Sequence edits in a minibinder against an Ignavibacteriota sorting domain protein

Target, a secretion system C-terminal sorting domain-containing protein from Ignavibacteriota (possibly one domain of it): MASKDIIPDKYALEQNYPNPFNPSTVIEFSIPENAKNVKLTIYNALGERVAEVVNGSFEPGIYKYQWNAVNFASGLYIYELRTDKFVSVKKMMLLK

Starting binder, 83 residues: SLSDVDMLFAVKGNDNIIVVYRDKETGDIDFLNIDVDEDLSKEEKLKKAEKEVKKFLKKEYGKKYEVELEDKGDRLKVTATPL

Predicted starting complex, target first:
Amino acid sequence: MASKDIIPDKYALEQNYPNPFNPSTVIEFSIPENAKNVKLTIYNALGERVAEVVNGSFEPGIYKYQWNAVNFASGLYIYELRTDKFVSVKKMMLLK
Amino acid sequence: SLSDVDMLFAVKGNDNIIVVYRDKETGDIDFLNIDVDEDLSKEEKLKKAEKEVKKFLKKEYGKKYEVELEDKGDRLKVTATPL
Repeated sequence: MASKDIIPDKYALEQNYPNPFNPSTVIEFSIPENAKNVKLTIYNALGERVAEVVNGSFEPGIYKYQWNAVNFASGLYIYELRTDKFVSVKKMMLLK
Repeated sequence: SLSDVDMLFAVKGNDNIIVVYRDKETGDIDFLNIDVDEDLSKEEKLKKAEKEVKKFLKKEYGKKYEVELEDKGDRLKVTATPL
């Protein structure tokens, strides 16, 4: 659920919570303007793309998305927020 | 192996390039963010990033590296070879 009452002044990708996680975590990001081609992608420790949590257009706001990793192996994962104007990455730890 | 890192991939934004790598000794995955002038051409941004990766590897691991970044569309391939 996005909070439309708060308009962020910049793009941001937050550290997931909980971290470490089992098997679900929440990834929060901020969109300061209308944005197309927003993608939130998960990579494994080998750099392989294993999931796409978000792909679409967004109005300004702060967004939270859950990733449920029940079918994934324990280990380090990388998540990437990509828009036409912004890219950021962070890492997270799945501990089953 | 003579390389200190596994280069996993890189991603390109308008004004930065982020290199994702694994330190072979610790196993940790880490990121190197490289600021690039958004007005540079794609080729110039890649050459700037290659220079910055070389400087980073020399500073962090004490070795000279040959570094190449190749645009694969949705991400960049990074090759780092110790000299």

The site comprised target strands and their adjoining loops, with nonpolar and aromatic residues (Y43, L76, I78, V87, V89) alongside charged ones (E80, R82, D84, K85, K91). The starting binder covered it mainly with the strand residues F9, V11, I18, I29 and F31. All structures and binding effects were computed and would need confirming by experiment.

Each mutant was made from, and compared with, the best design so far, called the reference. Residues below belong to the binder unless assigned to the target.

1. The first mutant combined G13→A, N14→E, D15→N and R75→K. G13, in the first strand, and loop residue N14 had only grazed the target, and D15 had no stable contact. Loop residue R75 had rested on target Y43 and hydrogen-bonded to the backbone of target G47. Applied together, the edits were predicted to benefit binding, and the mutant became the reference. A13 lay against target K85, F86 and V87, while E14 and N15 formed backbone-to-backbone hydrogen bonds with target D84 and K85, respectively. N16 gained a bond to the backbone of target V87, although the bonds from position 75 to target G47 and from K12 to target R82 were lost. The added backbone pairing probably helped, but no edit could be credited alone.

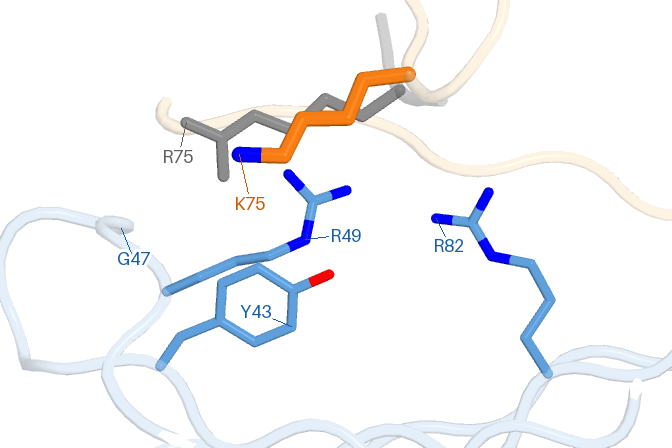
R75→K with target Y43, G47, R49 and R82, showing the old side chain in gray, the new one in orange and target residues in blue. Only one of the repeated predictions is pictured each time, with dashes for its possible hydrogen bonds; the text follows the consensus of the predictions, so the two can differ.

2. This mutant carried the strand edits L8→M, V11→I, N16→R and I29→F. L8 had brushed target A45 and L46, V11 had contacted target E80, R82 and V87, N16 had bonded to target V87, and I29 had sat against target A45, L76 and I78. This form was predicted to grip the target far less tightly. No reliable binding pose emerged, so contacts could not explain the loss, though the bulkier side chains may have crowded the interface.

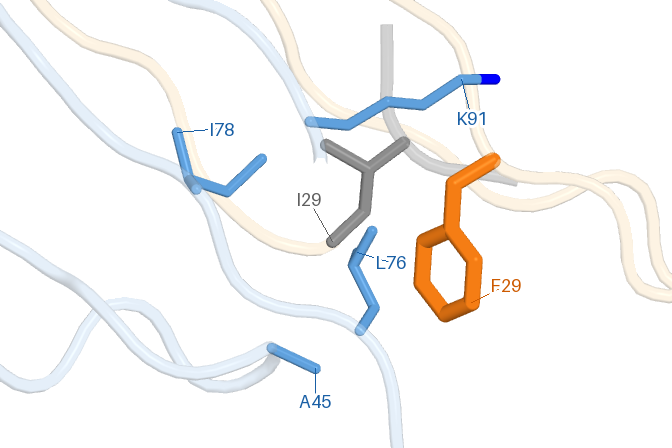
I29→F with target A45, L76, I78 and K91.

3. F31→M replaced a third-strand ring that had lain across target V89, K90 and K91. Predicted binding after the edit was weaker. M31 kept target V89 and K90 but lost K91, and new contacts elsewhere, including V20 with target V89, did not compensate. A broad, rigid ring probably covered the valine and the nonpolar lysine stems better than a flexible chain did.

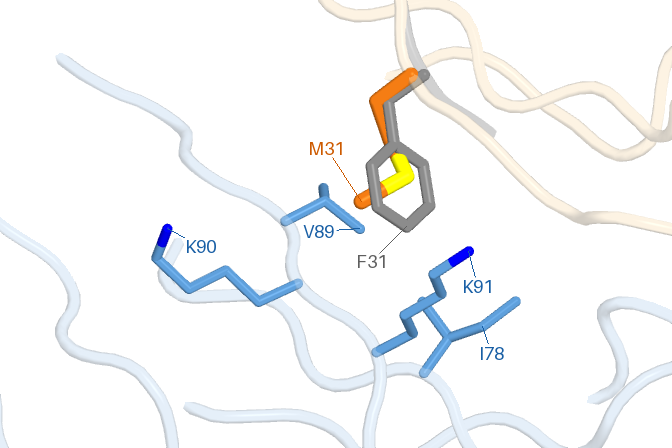
F31→M with target I78, V89, K90 and K91.

4. E14→H changed the loop residue that had paired with the backbone of target D84 and leaned on target K85. The edit was predicted to be detrimental to binding. H14 kept both contacts and added others with target D84, so the contacts did not account for the result. Removing a negative charge beside target K85 was a plausible cause.

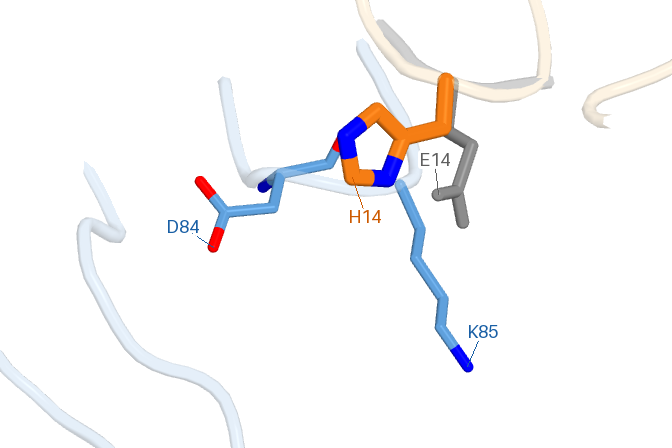
E14→H with target D84 and K85.

5. N16→M was paired with K75→E. N16 had bonded to the backbone of target V87, and K75 had rested on target Y43, near the positive charge of target R49. This form was expected to hold the target much less tightly. M16 touched target V87 without the hydrogen bond, and N15 lost its bonds to target K85. E75 left target Y43 and scarcely reached target R49, despite their opposite charges. Loss of either the hydrogen bonds or the tyrosine contact may have been responsible.

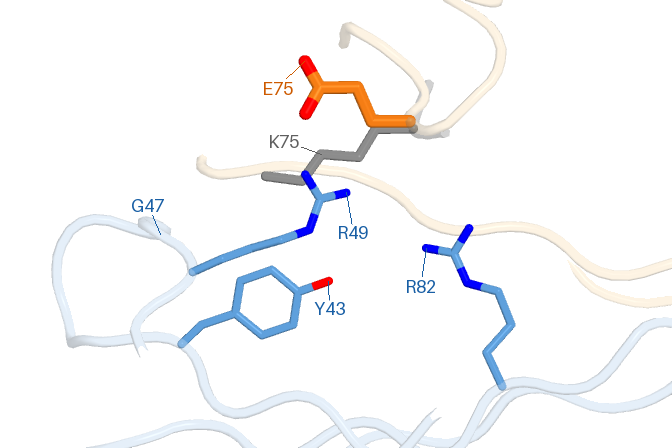
K75→E with target Y43, G47, R49 and R82.

6. R22→K altered a second-strand residue that had hydrogen-bonded to the backbone of target A45. Modelled binding after the edit was weaker. K22 made no lasting contact with the target. Because the charge was unchanged, the position appeared to depend on the reach and hydrogen-bonding geometry of arginine.

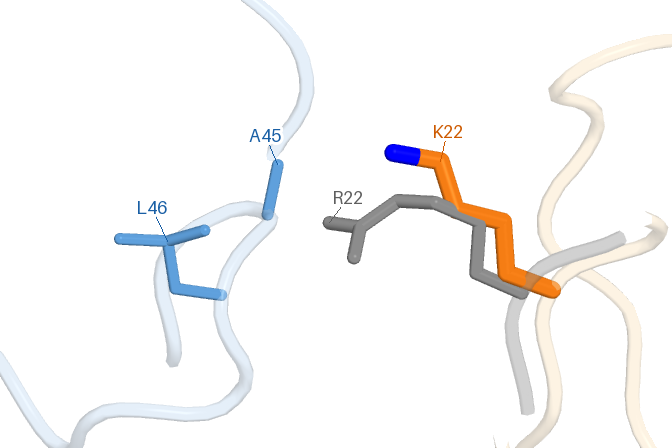
R22→K with target A45 and L46.

7. F31→Y and K75→F replaced residues that had contacted target V89, K90 and K91 and target Y43, respectively. The pair was predicted to be highly detrimental to binding. Y31 retained only target V89, and F75 found no stable partner. The added hydroxyl may have displaced the ring at position 31, but its effect could not be separated from the loss at position 75.

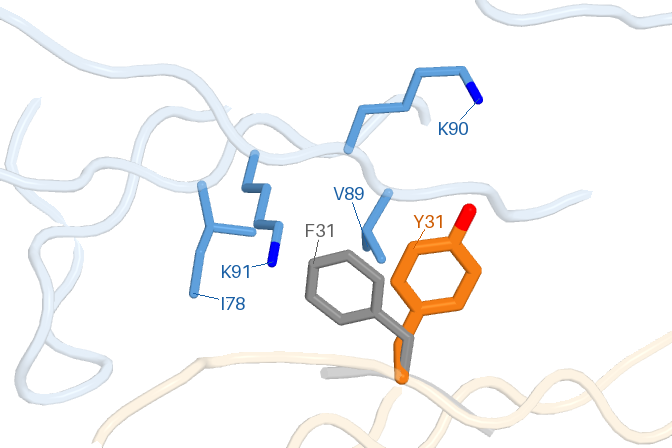
F31→Y with target I78, V89, K90 and K91.

8. D74→L changed a loop aspartate that had formed salt bridges with target R49 and R82 and bonded to the latter through its backbone. This form was computed to grip far less tightly. L74 only skimmed target R82, and a regained bond from the K12 backbone to that arginine did not offset the change. A nonpolar side chain was probably a poor match for this positively charged patch.

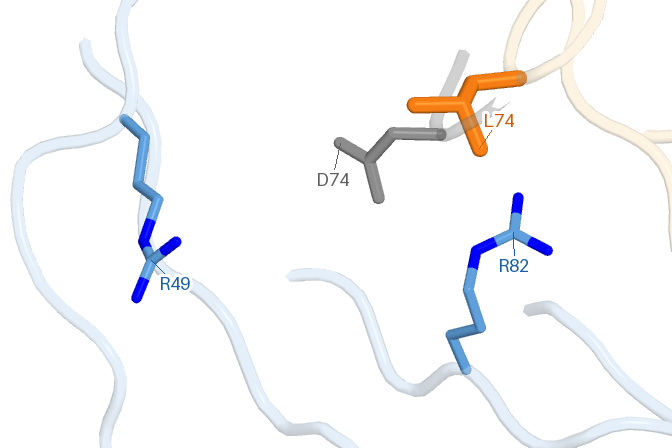
D74→L with target R49 and R82.

9. L8→P and F9→Y lay side by side in the first strand, where L8 had lightly touched target A45 and L46, and F9 had pressed against target Y43 and G47. Predicted binding after these edits was weaker. Neither new residue held a target contact. Proline lacks a backbone NH and may have distorted the strand, while the tyrosine hydroxyl may have fitted poorly where phenylalanine had sat.

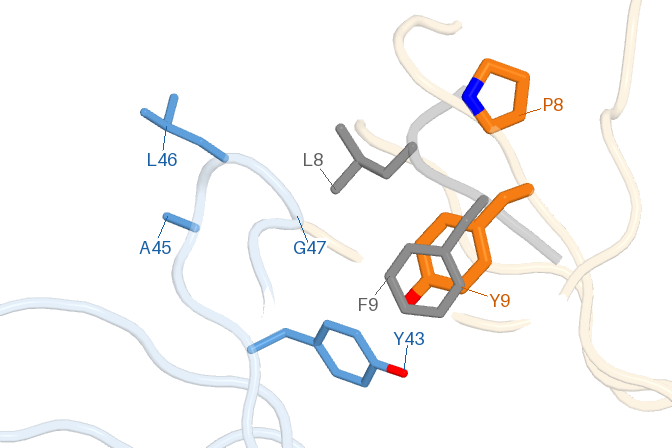
F9→Y and L8→P with target Y43, A45, L46 and G47.

10. This mutant combined L8→Y, A13→Y, I18→M and F31→S. L8 had been at the fringe, by target A45 and L46, whereas A13, I18 and F31 had together covered the target from K85 to K91. The set was predicted to harm binding severely. The binder could not be placed with confidence, leaving the cause unresolved. Crowding at position 13 and loss of the ring at position 31 were both plausible.

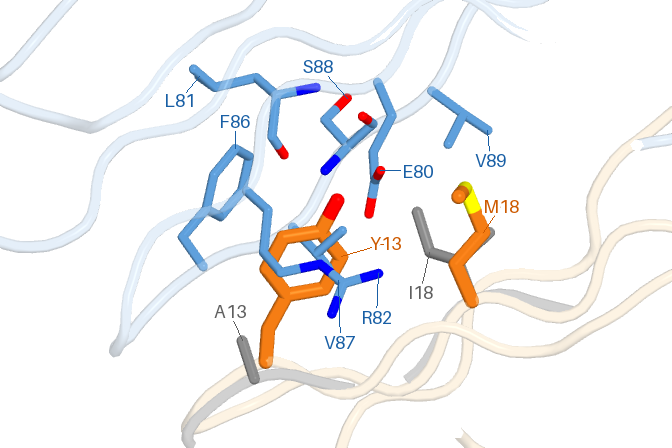
A13→Y and I18→M, overlaid on the reference pose, with target E80, L81, R82 and F86 to V89.

11. F9→I, E14→D, F31→E and K75→R were made together. F9 and K75 had shared target Y43, E14 had met target D84 and K85, and F31 had spanned target V89 to K91. This form was predicted to grip much less tightly. I9 contacted target Y43 and I78, and D14 kept the backbone pairing. However, E31 retained only target V89, R75 made only marginal contacts, and D74 lost its salt bridge to target R82. Removing the ring likely contributed, in line with mutant 3.

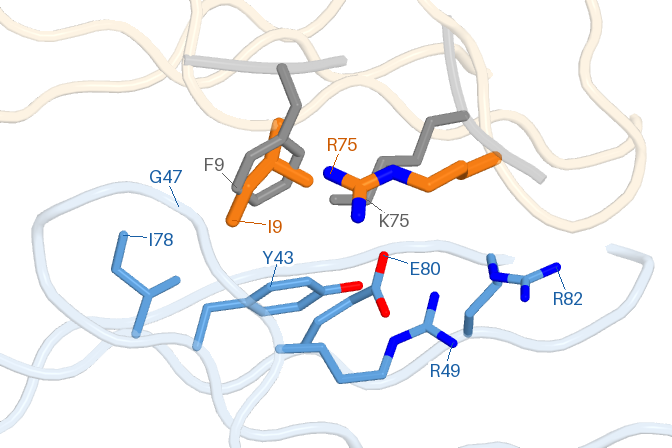
F9→I and K75→R with target Y43, G47, R49, I78, E80 and R82.

12. F9→H and I18→H changed strand residues that had rested on target Y43 and G47 and on target V87 to V89, respectively. Computed binding afterward was far weaker. H9 disengaged, and H18 bonded to the backbone of target V89 but left target V87. The salt bridge from D74 to target R82 also disappeared. Polar rings seemed to be poor substitutes for nonpolar packing at one or both positions.

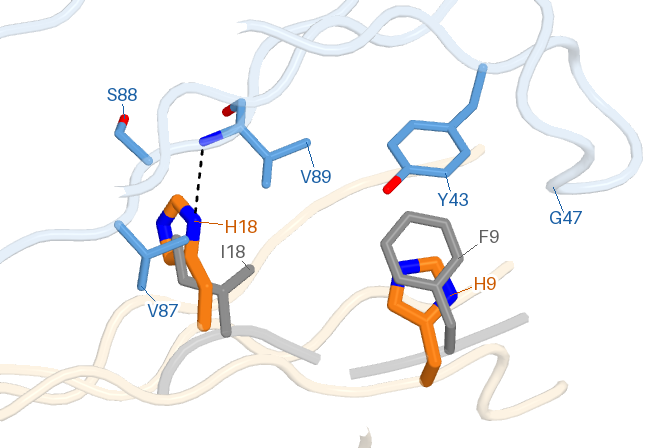
I18→H and F9→H with target Y43, G47, V87, S88 and V89.

13. I18→V shortened the second-strand residue that had lain on target V87, S88 and V89. Applied alone, the edit was predicted to be beneficial for binding, and it was carried into the reference. V18 kept both target valines and gave up target S88. No new contact explained the gain, although the smaller branched side chain may have let the strands settle together more easily.

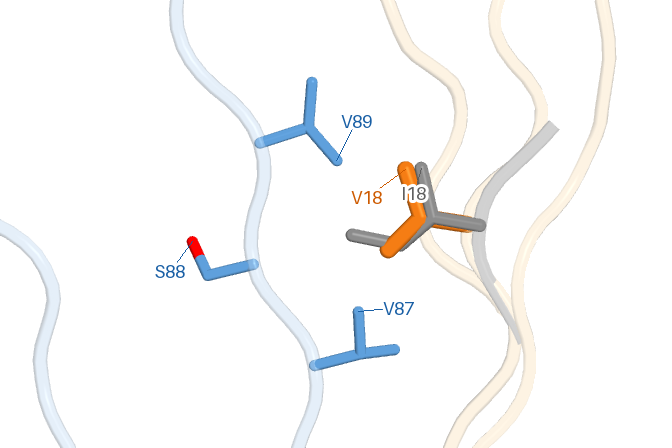
I18→V with target V87, S88 and V89.

14. A10→G and V11→S altered the first strand. A10 had no persistent contact, while V11 had abutted target E80, R82 and V87. This form was predicted to grip more tightly and became the reference. G10 remained out of contact, S11 hydrogen-bonded to target E80, and the K12 backbone again bonded to target R82. A hydroxyl probably suited these charged neighbors better than valine had, though the edits were not separated. D74 lost its salt bridge to target R82, suggesting that this particular bridge was dispensable.

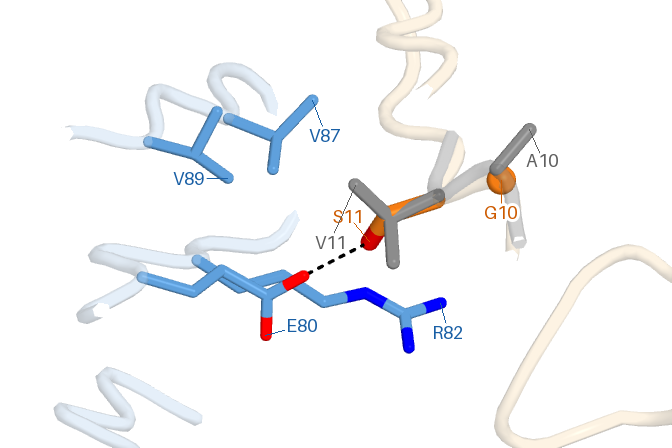
V11→S and A10→G with target E80, R82, V87 and V89.

15. L8→S was paired with N16→Q. L8 had made glancing contacts with target A45 to G47 and I78, and N16 had bonded to the backbone of target V87. Expected binding after these edits was much weaker. S8 and Q16 touched the target only faintly. N15 lost its backbone pairing with target K85, R22 its bond to target A45, and F31 its contact with target K91, although D30 gained a salt bridge to that lysine. The longer amide may have overshot its partner, and trimming leucine may also have contributed.

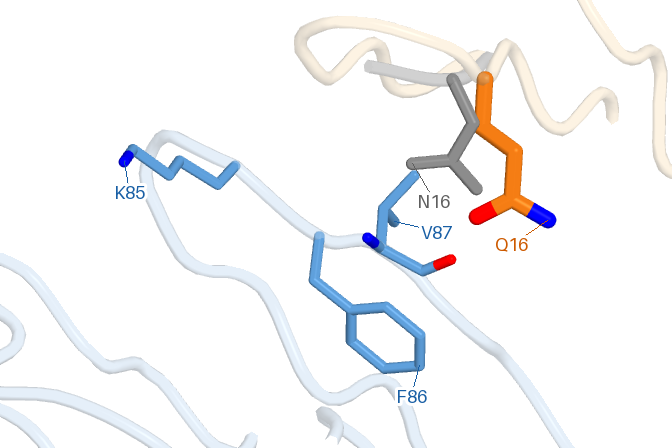
N16→Q with target K85, F86 and V87.

16. E14→D shortened the acidic loop residue that had paired with target D84 and touched target K85. The edit was predicted to be roughly neutral for binding, and the reference kept E14. D14 preserved both contacts and also lay against target D84. Taken with mutant 4, this suggested that charge mattered more here than length.

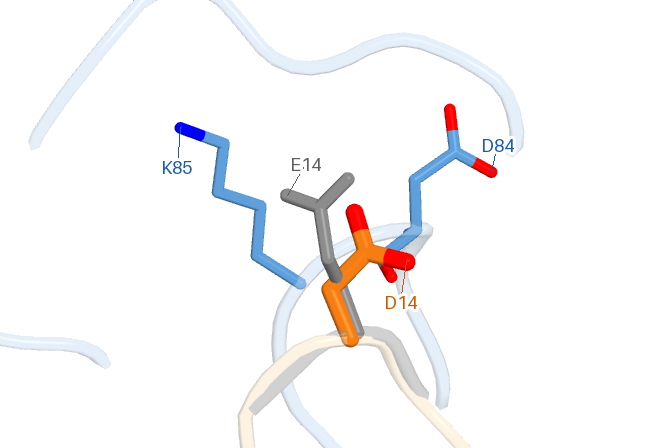
E14→D with target D84 and K85.

The best design overall was mutant 14: SLSDVDMLFGSKAENNIVVVYRDKETGDIDFLNIDVDEDLSKEEKLKKAEKEVKKFLKKEYGKKYEVELEDKGDKLKVTATPL

It carried A10→G, V11→S, G13→A, N14→E, D15→N, I18→V and R75→K. Its interface was modelled with confidence, and its predicted binding was far better than that of the starting binder.

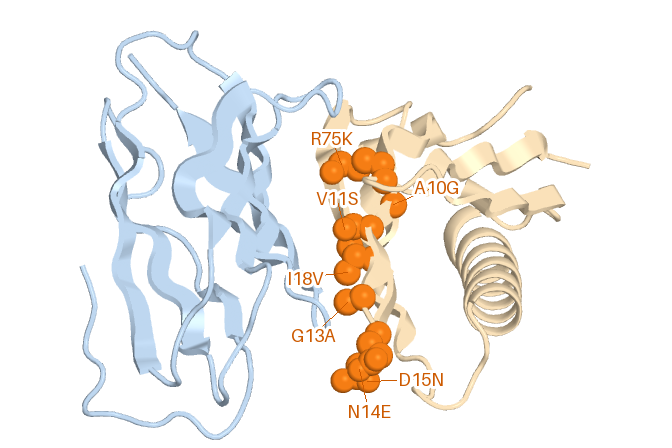
The final complex, with the target in pale blue, the binder in pale orange and side chains that differ from the start as orange spheres.

For this target, the predictions favored a nonpolar binder face: phenylalanine at position 9 against target Y43 and I78, a compact valine at 18 on target V87 and V89, and phenylalanine at 31 across target V89 to K91. I29 covered target A45, L76 and I78. Around that face, they favored alanine at 13, backbone pairing from positions 14 and 15 to target D84 and K85, and polar side chains of matching reach: serine at 11 for target E80, asparagine at 16 for the backbone of target V87, and arginine at 22 for that of target A45. Acidic residues were preferred at 14 and 74, near the target's basic side chains, while K75 kept contact with target Y43.

Single edits supported the preferences at positions 14, 18, 22, 31 and 74, and the rest came from combined edits. The predictions disfavored replacing F31 or R22, histidine at 14 and leucine at 74. With less certainty, they also disfavored polar rings at 9 or 18, longer side chains at 16 and proline at 8.